Interviewer: The target is Immunity protein 50 from Streptomyces: MQIKCETWVPSHETRMLDLADIPLVYRDAKESASPTFTWNDLGDEVLIVVVGDDYSTVTLMREDTFYNLAISDSVDMREIQVSGDIAMWPEGQVLPRELGLEVLLRVPDVESLVREYRWEEQ

The starting nanobody, numbered sequentially along the chain, is: QVQLVESGGGLVQAGDSLRLSCAASGRTFSIFTIAWFRQAPGKEREFVAAIRWKSGKTYYADSVRGRFTISKDNAKNTVNLRMNSLKSEDTAIYYCAAKNPLFYGPIVSEEAYNYWGQGTQVTVSS

This is the structural model for those sequences.
């Protein structure tokens, strides 16, 4: 099973990683490179993890609908870095960095992720 | 990266029809939303229509509903905008745009779109 790791700064780079390599690459990732990890990019269900220095976000696409993992109801907006740019995200959907890794390592078991975490439709 | 190139603009008379095309290339647009925006002289850019690439679900601004139709062609990787019953108020530069789901924001908001074409001019004479 492979995970796509992209970095966007200074230029767009793509690596395909086996799941066993993910913990090291993820923990070494730097927000300055704007890293993104994607499982099943071309499939019917897609998991996308954005990694910052002290945060992460998790987006799940299924049945053509996008859901963000939420850890609180806070709708206050926070800046995060996405694909080399600043994006505004609800604070309740900005996660501890470690949670993004935990979720990423659970693929391809999407059903357990849906059951165990709270997801907000975008 | 997604690259977008519009075509099909031109000068037409009120009541005419026109078809715009947006050719998408580059990596991964299956999870993207593709939209048309337009900007008339001296006005802010406004949402016209959008299509979710994977499902084909469509969205329209009230000002064009019933007159414009957005569609996709998977084989050609294009999104088309058929514009019927054109009015002078439809005169604008029409832009194709793509929304990455990681850019949080509504389908109708131009700030949610991270890839843009160069635009194509549509001019409707009375």

Designer: All structures and binding outcomes here come from computed models of the complex, not from measurements.

Interviewer: What does the first round, R27E+L102W, do?

Designer: Predicted binding is weaker, so the starting design remains the parent, our best so far. In it, R27 in CDR1 forms a salt bridge with the target's E6, and L102 in CDR3 nestles against the target's I48, V50 and V82. Glutamate could repel E6 and tryptophan could crowd that patch, but the variant has no reliable modelled placement to check.

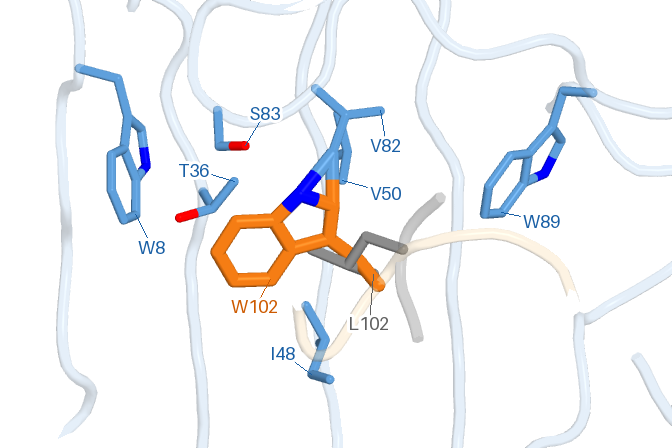
L102W near target I48, V50 and V82, with the old side chain gray, the new one orange and target residues blue. Throughout, dashed lines are the polar contacts of just the one model drawn; only those that persist from model to model count as bonds in the text.

Interviewer: And F29L+I31L, both in CDR1?

Designer: This is a much better predicted binder and becomes the parent. Position 31 trades the target's F66 for V46, while 29 makes no consistent contact either way. The binder's K54 gains a hydrogen bond to the target's D41 backbone, and its R27 leaves the similarly charged target K4. The loop may sit better, though neither change can take sole credit.

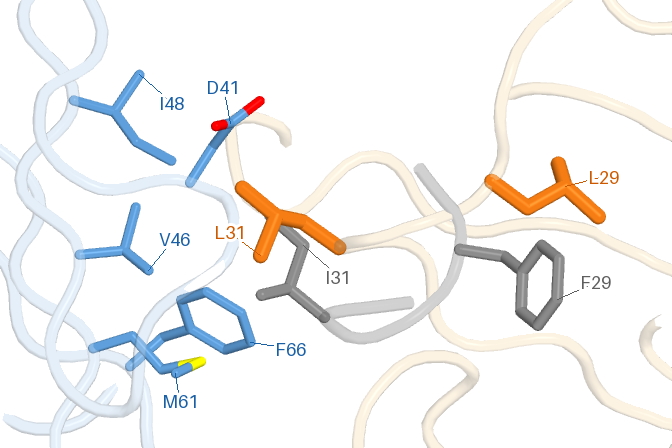
F29L+I31L with target V46, I48 and F66.

Interviewer: What about R27M+P101W?

Designer: It is far less likely to bind, by the model. The parent's R27 now lies against target W8, while P101 in CDR3 rests on target F66 and hydrogen-bonds through its backbone to target Q122. Replacing compact, rigid proline with tryptophan might disrupt that fit, but the new complex is too uncertain to show it.

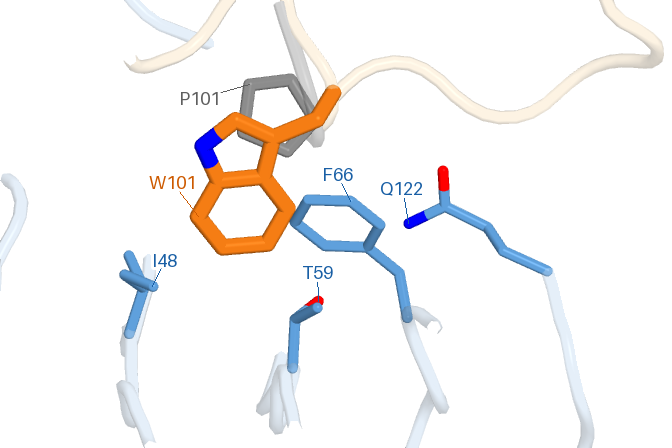
P101W near target F66 and Q122.

Interviewer: How does L102I+Y115H, in CDR3, fare?

Designer: The pair is predicted to be harmful. Isoleucine keeps the contacts with target I48, V50 and V82 but loses leucine's backbone hydrogen bond to target W89, perhaps because branching near the backbone shifts the loop. H115 gives up tyrosine's faint contact with target D85, and the binder's K54 loses its bond to target D41.

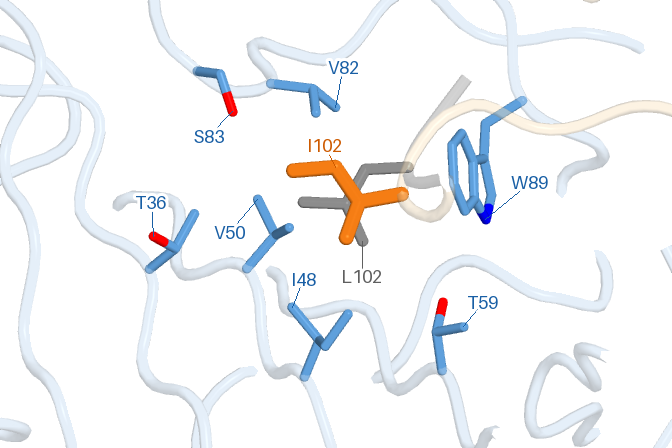
L102I among target I48, V50, V82 and W89.

Interviewer: What happens with R52N+S55K in CDR2?

Designer: Predicted binding is essentially unchanged, and the parent stays. N52 preserves arginine's hydrogen bond to the target's D64 backbone but loses target F66. K55 forms a salt bridge with target D44 and bonds to D64 through its backbone, as the binder's G56 and K57 now do too. Gains may offset losses, and arginine at 52 appears replaceable in this pairing.

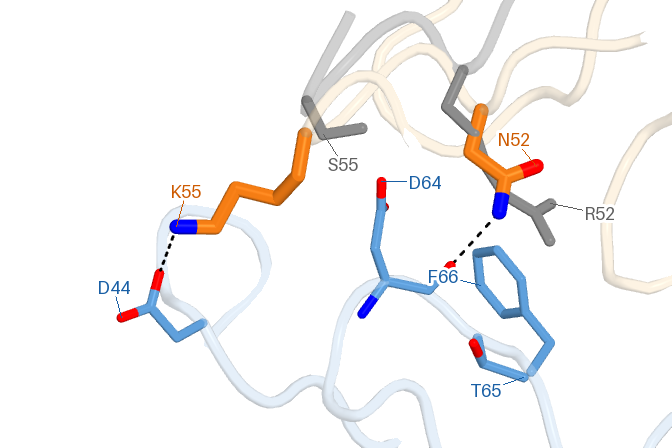
R52N+S55K beside target D44, D64 and F66.

Interviewer: And L31D+T33P in CDR1?

Designer: Predicted binding is much weaker. Position 31 swaps a hydrophobic contact with target V46 for a negative charge near target D64, where repulsion is likely. T33 has no consistent contact, and proline only grazes target F66 while possibly straining the backbone. The binder's K54 also loses target M61 and its bonds to the D41 and L42 backbone.

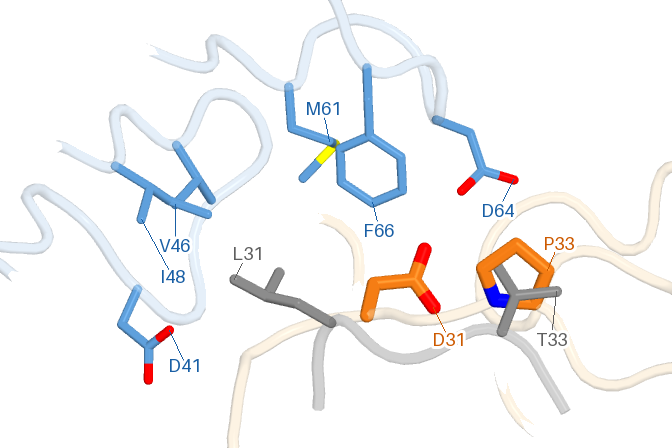
L31D+T33P with target V46, D64 and F66.

Interviewer: What comes of K57R+Y104R?

Designer: It is a poorer predicted binder. Either side chain at 57, in CDR2, just brushes target D64. The visible difference is in CDR3, where Y104 lies against the target's W89 and P90 and arginine keeps only P90. An aromatic ring plausibly covers those rings better than a flexible, charged chain.

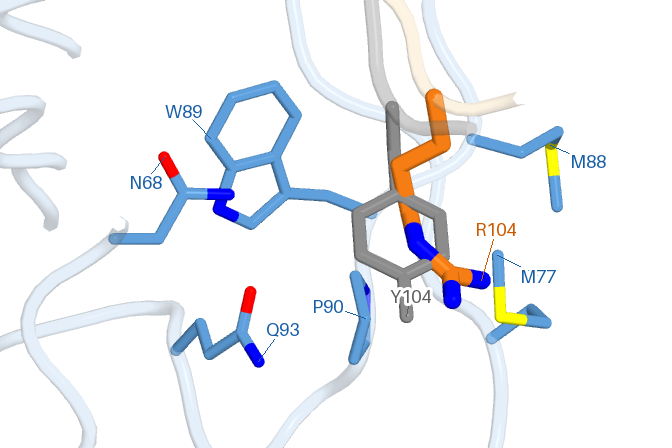
Y104R beside target W89 and P90.

Interviewer: Where does L31I+S55V lead?

Designer: To a design much less likely to bind, by the model. Isoleucine at 31 only skims target V46, I48 and F66, losing leucine's firmer contact with V46. Valine at 55 touches target D64 but cannot supply serine's hydroxyl bond, and the binder's K54 loses its bond to target D41. This fits a preference for leucine at 31, although S55V could share the blame.

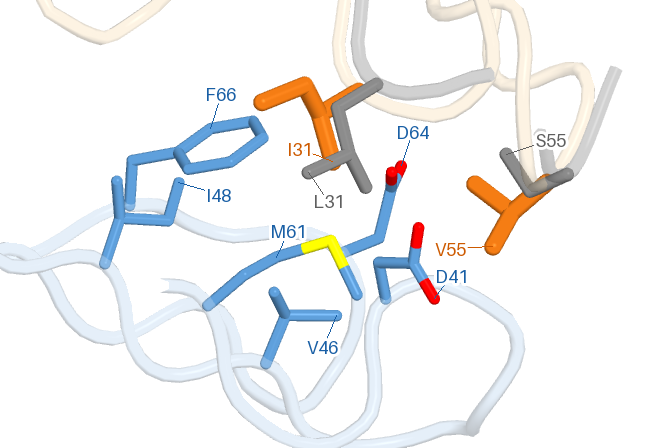
L31I+S55V with target V46, I48, D64 and F66.

Interviewer: What about R52T+K54W in CDR2?

Designer: Together they are predicted to be very harmful. T52 loses arginine's hold on target D64 and F66. W54 keeps target M61, reaches F66 and bonds to D64, but gives up lysine's hydrogen bonds to the target backbone at D41, L42 and G43. Lysine's amino group suits a loop offering carbonyl oxygens, and the ring's contacts apparently cannot cover the combined losses.

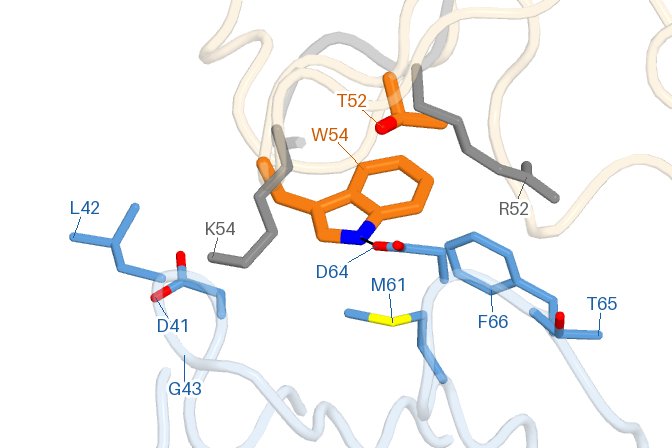
R52T+K54W with target D41, L42, G43, M61, D64 and F66.

Interviewer: And R52E+Y115V?

Designer: Predicted binding is far weaker. E52 loses target F66 and the bond to the target's D64 backbone, making only glancing contact with that residue. The binder's S55 also stops bonding to D64, and V115 loses a marginal contact with target D85. Replacing a hydrogen-bond donor with an acid beside another acid is a plausible cause.

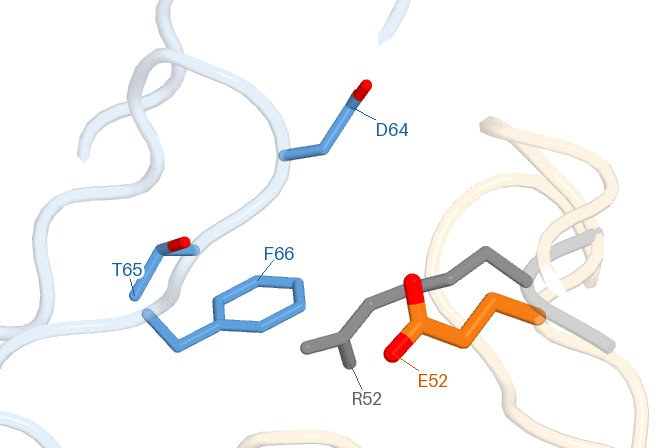
R52E near target D64 and F66.

Interviewer: How does L102R+N114L, in CDR3, compare?

Designer: It is less likely to bind, by the model. R102 reaches target E6 for a salt bridge and still touches I48 and V82, but loses V50 and the backbone bond to W89. Position 114 only grazes target D85 either way. The salt bridge may not repay putting a charge into a hydrophobic patch.

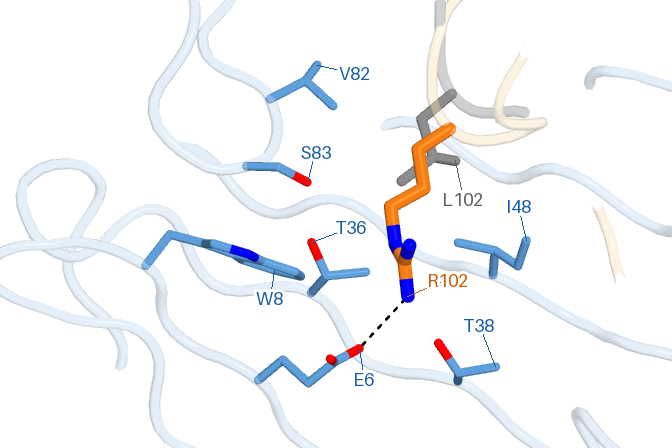
L102R with target E6, I48 and V82.

Interviewer: What does P101D+Y104F do to that loop?

Designer: It makes a much poorer predicted binder. D101 still touches target F66 but loses the backbone bond to target Q122. F104 keeps target W89 and P90 and adds Q122. Meanwhile the binder's L31 and L102 slip off target V46 and V50, respectively. I suspect the loss of proline's rigidity, though the missing tyrosine hydroxyl is not tested alone.

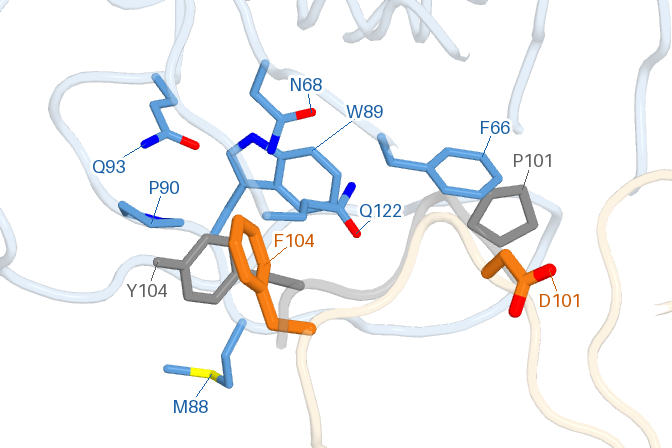
P101D+Y104F with target F66, W89, P90 and Q122.

Interviewer: And R27T+F103R?

Designer: This pair is predicted to be harmful. T27 loses target W8. In CDR3, F103 covers the target's V82, I86 and A87, whereas arginine trades that packing for a hydrogen bond to the I86 backbone. The binder's L102 also loses its bond to target W89. The lost packing at either site could be responsible.

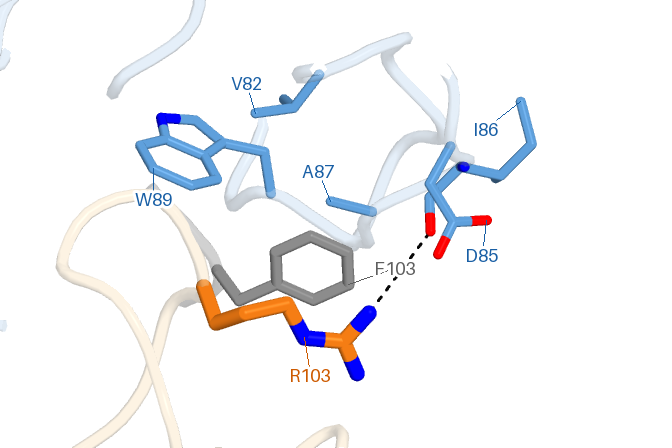
R27T+F103R is represented by F103R, near target V82, I86 and A87.

Interviewer: What about S30L+P106R?

Designer: Predicted binding is stronger, and this becomes the parent. In CDR1, S30 has no consistent contact, while the longer leucine reaches target D41. Position 106 in CDR3 just brushes target Q122 before and after. The added packing is the visible gain, but arginine could contribute through loop shape or attraction to this acidic target.

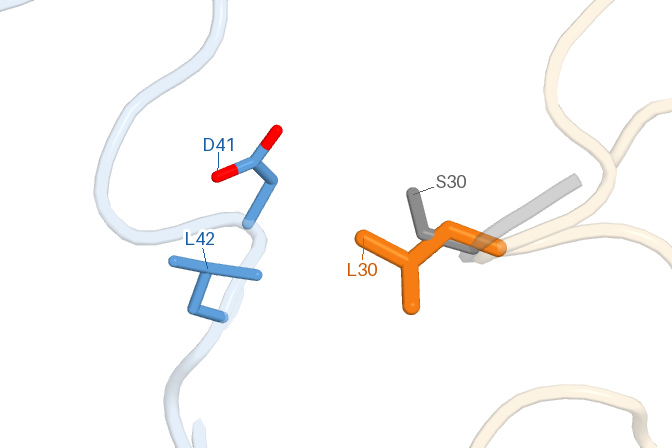
S30L beside target D41 and L42.

Interviewer: And I107P+S109N in CDR3?

Designer: The pair is predicted to be harmless but no real help, so the parent stays. Neither position holds a contact with the target before or after, which may explain the tolerance. The binder's Y104 picks up target Q122 without an evident benefit.

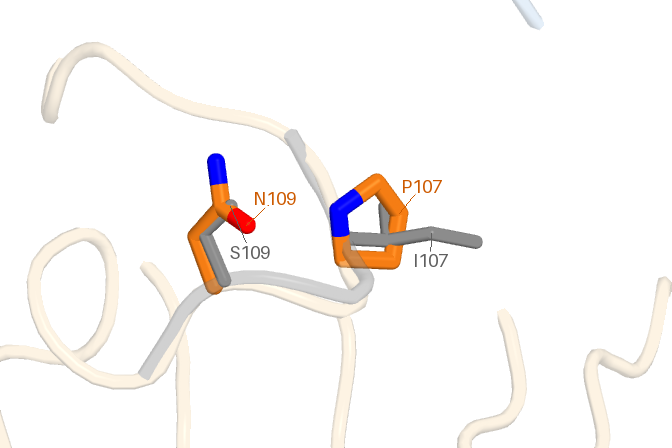
I107P+S109N, with no target residue close enough to draw.

Interviewer: Which design comes out best overall?

Designer: The one carrying F29L+S30L+I31L+P106R, a far better predicted binder than the start, with a confidently modelled interface: QVQLVESGGGLVQAGDSLRLSCAASGRTLLLFTIAWFRQAPGKEREFVAAIRWKSGKTYYADSVRGRFTISKDNAKNTVNLRMNSLKSEDTAIYYCAAKNPLFYGRIVSEEAYNYWGQGTQVTVSS

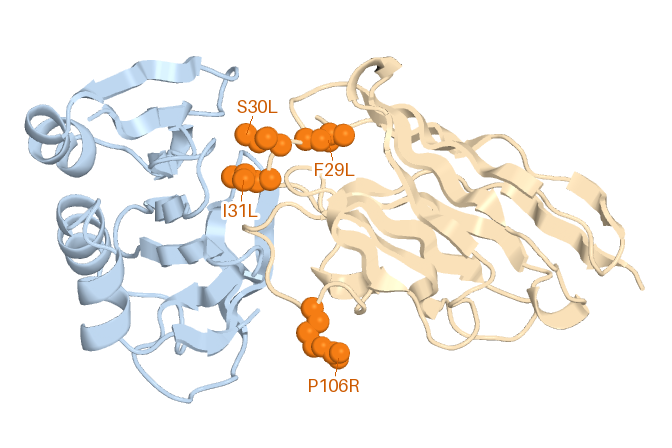
The final complex, with the target pale blue, the binder pale orange and side chains that differ from the start as orange spheres.

Interviewer: So what does this target want from a binder?

Designer: The predictions favor hydrophobic coverage of its strands, with hydrogen bonds to the neighboring loops. In CDR3, that means rigid P101 against target F66, L102 against target I48, V50 and V82, and aromatic rings at 103 and 104, facing target V82 to A87 and W89 and P90, respectively. In CDR1, they favor leucines at 30 and 31, meeting target D41 and V46, with R27 kept against target W8.

CDR2 does best in the models with hydrogen-bond donors: K54 for the target backbone from D41 to G43, and R52 and S55 for target D64, although N52 with K55 does about as well.

The predictions disfavor acids near target D64, charges at binder positions 101 to 104, and tryptophan at 54, 101 or 102. Because the changes all come in pairs, these preferences for individual positions remain inferences.